Client: What is the starting design, and how does it sit on its target?

Consultant: It is a 71-residue minibinder against a bacterial Sel1 repeat family protein. The structures and binding effects discussed here all come from computer models, not measurements.

Client: Here is the target: MKSLKVIALFIISLLNAELTHYERGVLLYEQRASKAEGLNANTEIIDQAINEFLKGYKTSGSELSSGIYLLRCYYYKGKFVAEDDQKKKDFFNQGKALGEKLIELYPEAAGAYYWYLVNLGSWAEVYGILSAAKEGVANTMRKVFN

And the starting binder: SEEVKKEIEEIIEEIKKYMATMEPDKREPHKVLFNILVEMFKEALGSEEALEEVKRMLQRFFEIARTGKMQ

In silico complex, binder last:
Amino acid sequence: MKSLKVIALFIISLLNAELTHYERGVLLYEQRASKAEGLNANTEIIDQAINEFLKGYKTSGSELSSGIYLLRCYYYKGKFVAEDDQKKKDFFNQGKALGEKLIELYPEAAGAYYWYLVNLGSWAEVYGILSAAKEGVANTMRKVFN
Amino acid sequence: SEEVKKEIEEIIEEIKKYMATMEPDKREPHKVLFNILVEMFKEALGSEEALEEVKRMLQRFFEIARTGKMQ
Repeated sequence: MKSLKVIALFIISLLNAELTHYERGVLLYEQRASKAEGLNANTEIIDQAINEFLKGYKTSGSELSSGIYLLRCYYYKGKFVAEDDQKKKDFFNQGKALGEKLIELYPEAAGAYYWYLVNLGSWAEVYGILSAAKEGVANTMRKVFN
Repeated sequence: SEEVKKEIEEIIEEIKKYMATMEPDKREPHKVLFNILVEMFKEALGSEEALEEVKRMLQRFFEIARTGKMQ
């Protein structure tokens, strides 16, 4: 009895110790909206997720998956954390730029296109040029969803 | 054709219903893309080829939104 319980605890410990930066980032990301009153708790959790995804982005085998989650994080910060338009612009600029790089590196990755488009559309809206940028966004949509 | 237009309007309403069940932080990114697709529908009204294209795009968007596939 004790041997089996010790073996199970050891296996669980090994599984926890073997979480990748990408996997830690995902766990943190899922808690991004967990409460505290005010922005500090949300900012702390999403910033920790970003830090893990930045490390996963530099790690062989998780560059794409971590990059896509960085796009999700930059959108989240721009949409729900940023306090003014300049901060929104800063985050959506980061998401747009990373998305362009990911699509260049991984032209078959549907998730990269999806989250790139989310940042691009948000970027165009906050800069007040969505009407003028609409054709470029629509052409990218055709590439992704056709 | 009016038949394809009606099919698209029904898909749009189903997507709206589905997104209404989501938490705001999950719904809002989908809404960015959905709003663009709705504008493309409005611009496609004079072309059967464009309407069929928008229909396929909305169907694929809805599938991605339902399944959560981001890979």

Consultant: The binder's second helix lays P29, V32, L33, I36, L37 and M40 along a largely hydrophobic target surface that includes Y114, L117, V118 and M141. Its third helix covers target F145. Binder D25, E28, E43 and E53 form salt bridges with target R32, K79, K134 and R142, respectively.

Client: What happens with P29V and V32I together?

Consultant: In the second helix, P29 nestles against target Y75, W115 and V118, while V32 lies over G121. This variant comes out far behind in the prediction, with no reliable placement on the target. The snug site may need proline's compact ring, or lack room for isoleucine, but the two effects cannot be separated.

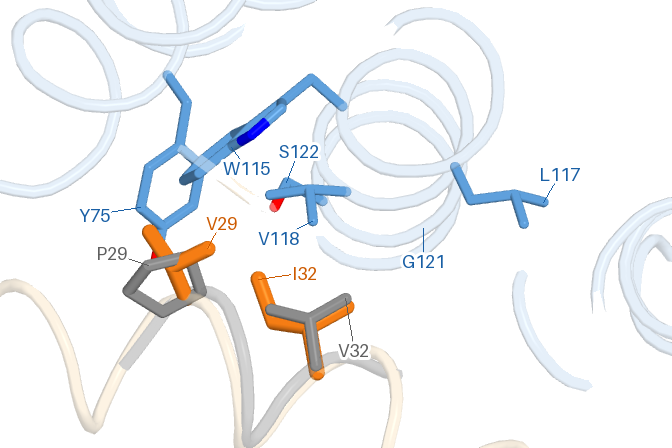
P29V and V32I overlaid on the earlier pose near target Y75, W115, V118 and G121, with old side chains gray, new ones orange and target residues blue. Throughout, dashed lines are the polar contacts of just the one model drawn; the text follows the consensus of the predictions, so the two can differ.

Client: What about E28K?

Consultant: E28, also in the second helix, pairs with target K79 and rests against F80. The prediction puts the variant far behind the parent, the best design so far. No convincing binding arrangement emerges, probably because an attraction to K79 becomes a repulsion.

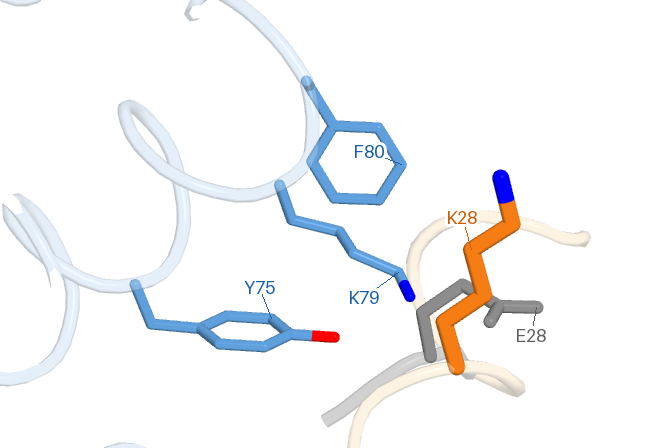
E28K beside target Y75, K79 and F80.

Client: And M70K, in the binder's tail?

Consultant: M70 touches target Y114 and makes a backbone hydrogen bond with G111. The variant comes out level in the prediction, so the parent stays. Lysine keeps no lasting contact, suggesting that the tail's grip contributes little.

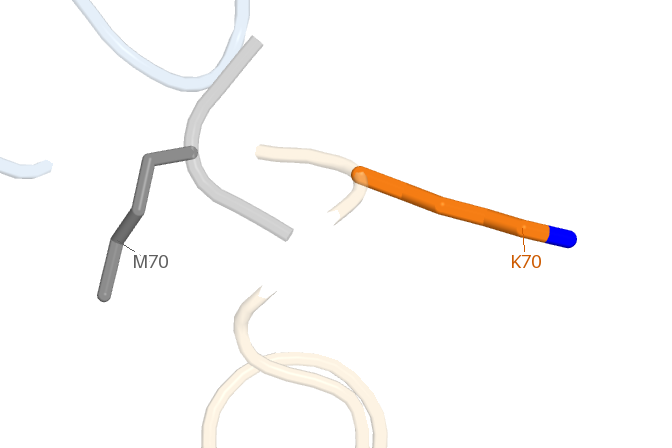
M70K, with the old binder overlaid on the new pose and no target residue close enough to draw.

Client: How does E43Y fare with I64L?

Consultant: E43 in the second helix pairs with target K134, and I64 in the third sits against Y114 and F145. Together the substitutions come out far behind in the prediction, leaving the binder's placement uncertain. Tyrosine cannot make the salt bridge, and leucine branches differently against the aromatic rings. Either could be responsible.

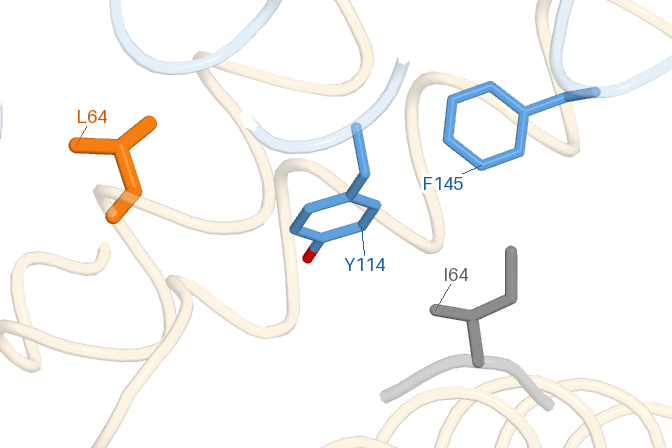
I64L overlaid on the earlier pose beside target Y114 and F145.

Client: What does E53N do?

Consultant: From the third helix, E53 forms a salt bridge with target R142 and a hydrogen bond with N146. In the prediction, the variant is about even with the parent, which is kept. Asparagine only grazes N146, so this salt bridge appears dispensable.

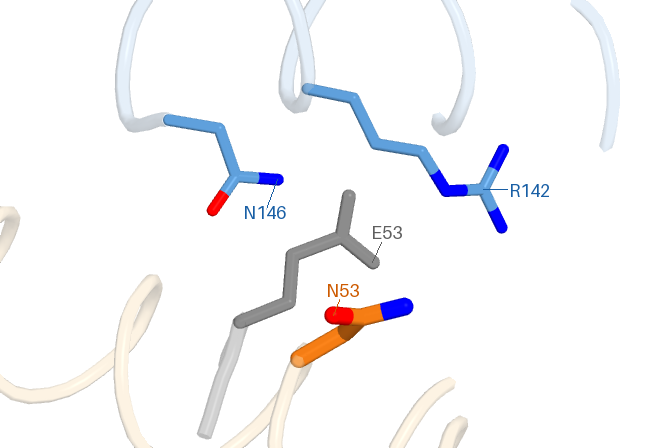
E53N near target R142 and N146.

Client: What about K17E with K69E?

Consultant: Neither K17 in the first helix nor K69 in the tail has a persistent target contact. The pair comes out ahead in the prediction and becomes the parent. The glutamates also stay off the target, though binder V32 gains contact with target Y75. A more negative binder may suit the lysines and arginines around the site, but neither substitution can be credited alone.

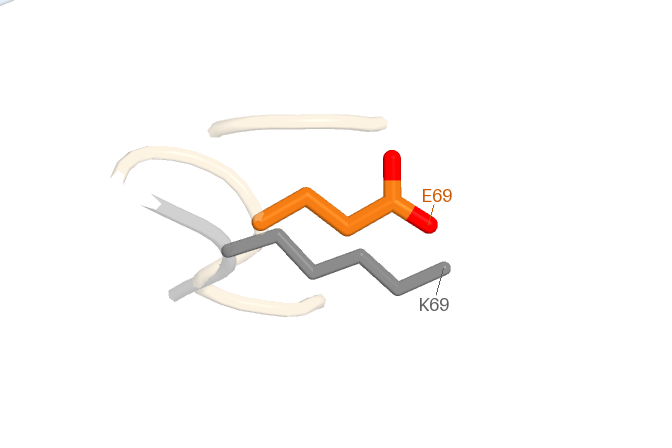
K69E, with no target residue close enough to draw.

Client: How does E28K behave in this parent?

Consultant: Here too, E28 pairs with target K79 and touches F80. The variant lands far behind in the prediction. Lysine still reaches F80 but loses the salt bridge, suggesting that charge matters more here than contact with the ring.

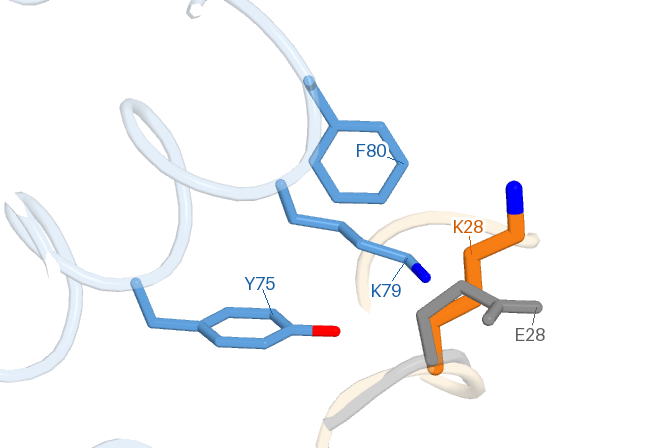
E28K with target Y75, K79 and F80.

Client: And M57L?

Consultant: M57 in the third helix lies against target M141, R142 and F145. The prediction leaves the variant level, and it is not carried forward. Leucine keeps only R142, and binder L33 loses F145, so this position seems to tolerate a shorter hydrophobic side chain.

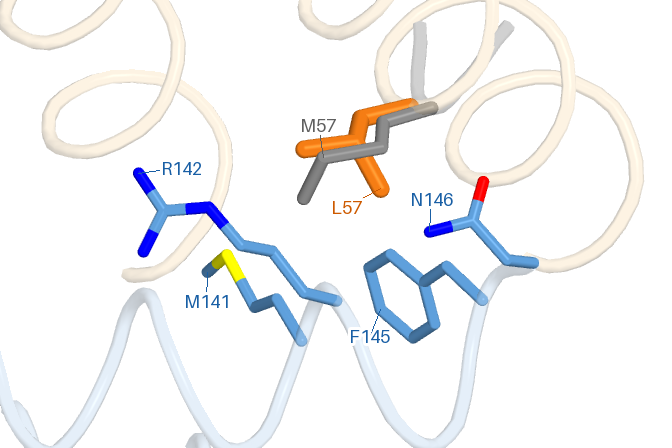
M57L among target M141, R142, F145 and N146.

Client: What happens with H30Y?

Consultant: H30 in the second helix rests on target Y114 and hydrogen-bonds to it. Tyrosine comes out ahead in the prediction, making this the new parent. It only brushes Y114, and binder D25 loses contact with target F80. The contacts do not explain the gain, though the hydrogen bond appears unnecessary.

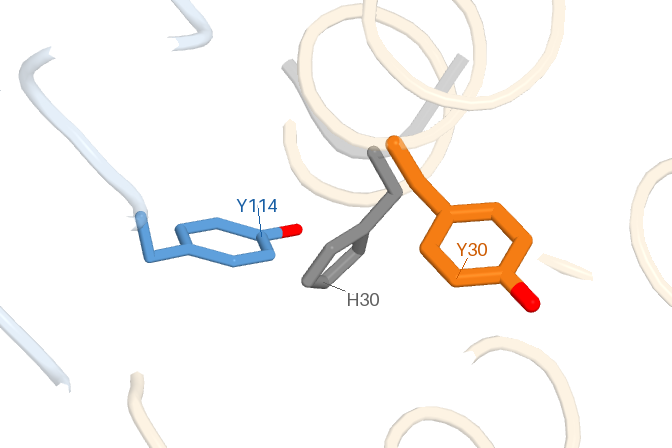
H30Y beside target Y114.

Client: What does E28K do with Y30 present?

Consultant: E28 still meets target K79 and F80. Replacing it leaves the variant far behind in the prediction, without a dependable docked structure. Facing like charges are again the likely cause.

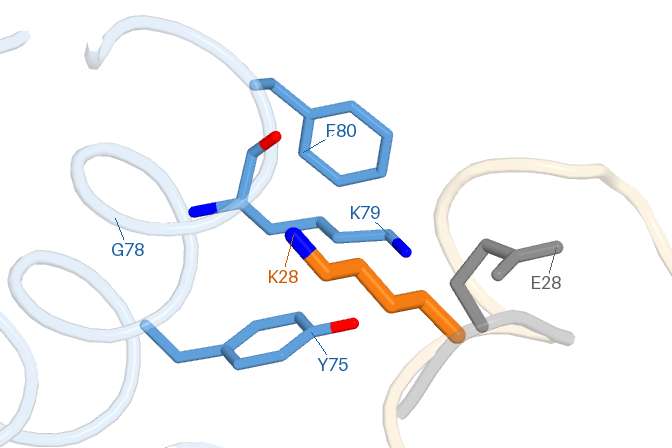
E28K overlaid on the earlier pose near target Y75, G78, K79 and F80.

Client: How about F61L?

Consultant: In this parent, F61 of the third helix leans on target F145. The variant comes out ahead in the prediction and takes over as parent. Leucine hardly reaches F145. Binder D25 regains target F80, while L33 loses F145 and E53 loses its hydrogen bond to N146. A smaller side chain may let the helices settle better, but the contacts give no clear reason.

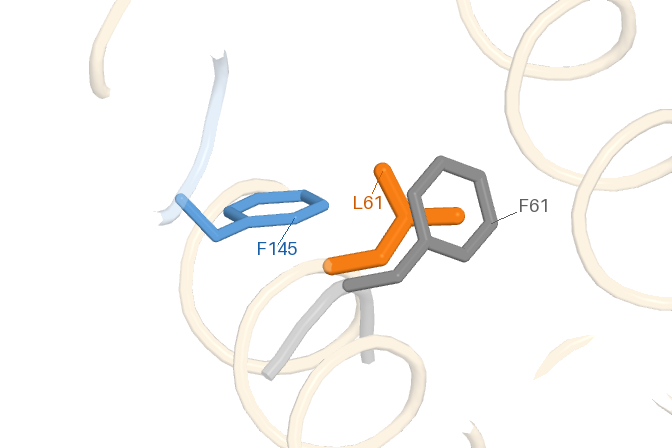
F61L beside target F145.

Client: What about Y18F with A65M?

Consultant: Y18 in the first helix and A65 in the third have no regular contact with the target. This combination comes out behind in the prediction. Neither new residue engages the target. Binder L33 trades target M141 for F145, I64 loses Y114, and M70 loses A110, which suggests an indirect change in packing.

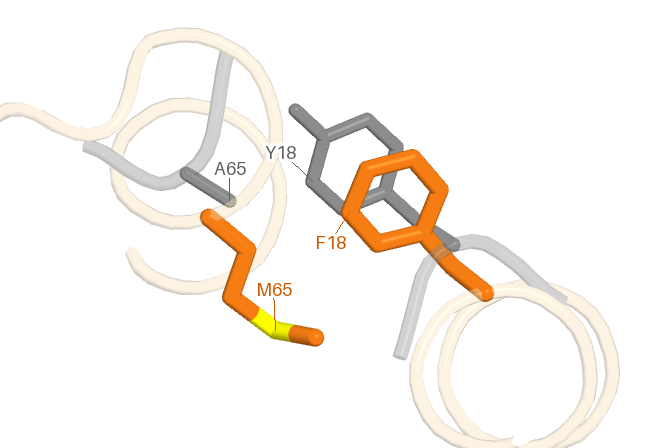
Y18F and A65M, with no target residue close enough to draw.

Client: And E28K with R60K?

Consultant: E28 contacts target K79 and F80, while R60 in the third helix lies against F145. The prediction places this variant far behind, and no trustworthy complex forms. E28K alone could account for that, so little can be said about R60K.

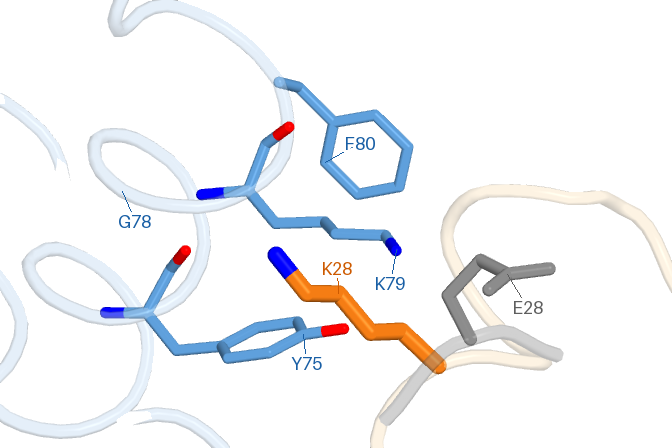
E28K overlaid on the earlier pose beside target Y75, G78, K79 and F80.

Client: What does Y18F do by itself?

Consultant: It removes a hydroxyl from a residue that sits off the interface. The variant falls behind in the prediction. Phenylalanine stays off the target too, although binder Y30 gains target Y114 and L33 gains F145. The hydroxyl might support the binder's own structure, but the contacts do not explain the loss.

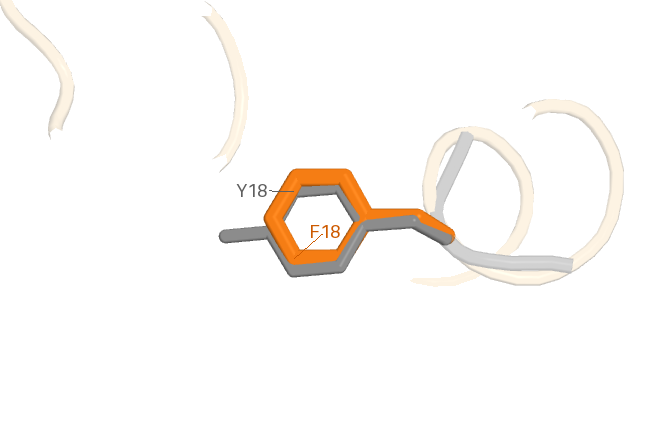
Y18F, with no target residue near enough to show.

Client: And A65M by itself?

Consultant: A65 has no stable target contact but neighbors binder I64. Methionine comes out behind in the prediction. It adds no contact, and I64 again loses target Y114, so the extra bulk may disturb local packing.

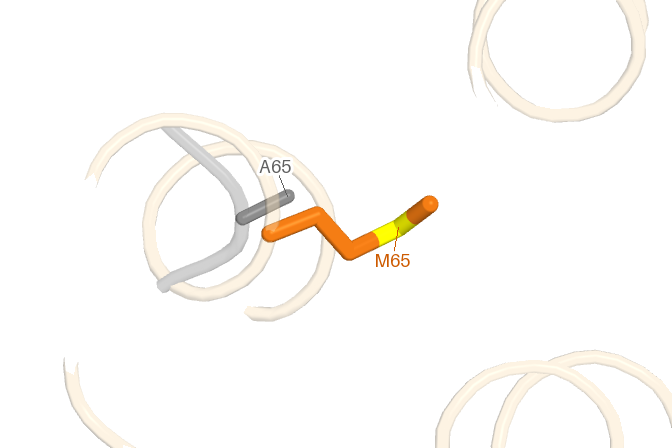
A65M, with no target residue near enough to show.

Client: What about E28K together with A65M?

Consultant: E28 holds target K79 and F80, while A65 is clear of the target. The variant comes out far behind in the prediction. The binder shifts, and neither new residue keeps a target contact. Binder D25 loses its salt bridge with target R32, and P29 loses Y75 and W115. Repulsion at K79 plausibly dislodges this end of the second helix, though A65M may contribute.

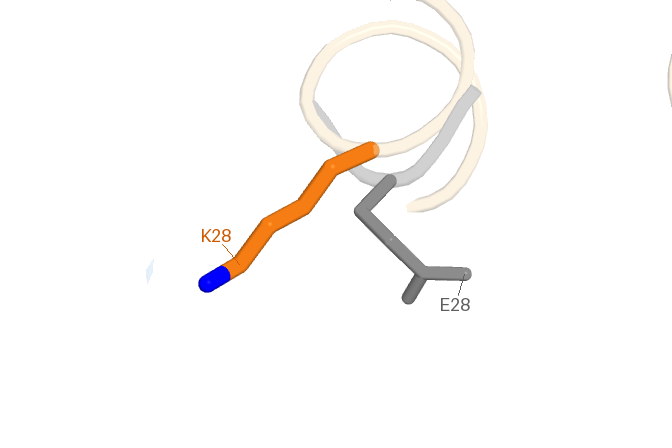
E28K, with the old binder overlaid on the new pose and no target residue close enough to draw.

Client: Which design is best overall?

Consultant: The one carrying K17E, H30Y, F61L and K69E. It comes out far ahead of the start in the prediction, with a confidently modelled interface.

Its sequence is: SEEVKKEIEEIIEEIKEYMATMEPDKREPYKVLFNILVEMFKEALGSEEALEEVKRMLQRLFEIARTGEMQ

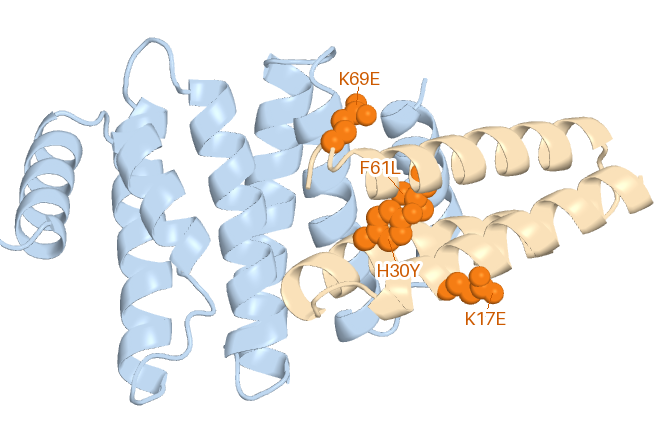
The final complex, with the target pale blue, the binder pale orange and the side chains that differ from the start as orange spheres.

Client: So what does this target want from a binder?

Consultant: The predictions most clearly favor an acidic residue at binder position 28, facing target K79, and consistently reject lysine there. The modelled interface rests on hydrophobic binder residues P29, V32, L33, I36, L37 and M40, which cover the target from Y75 and V118 to M141, while M57, R60 and I64 cover F145. Acidic D25 and E43 meet target R32 and K134. Keep P29, V32, E43 and I64 as a precaution, since the paired substitutions involving them fare badly.

The predictions also favor tyrosine at binder position 30, leucine at 61, and glutamates at 17 and 69 taken together. Positions 53, 57 and 70 tolerate the substitutions tried. Avoid removing the hydroxyl of Y18 or enlarging A65 to methionine, even though neither residue steadily touches the target.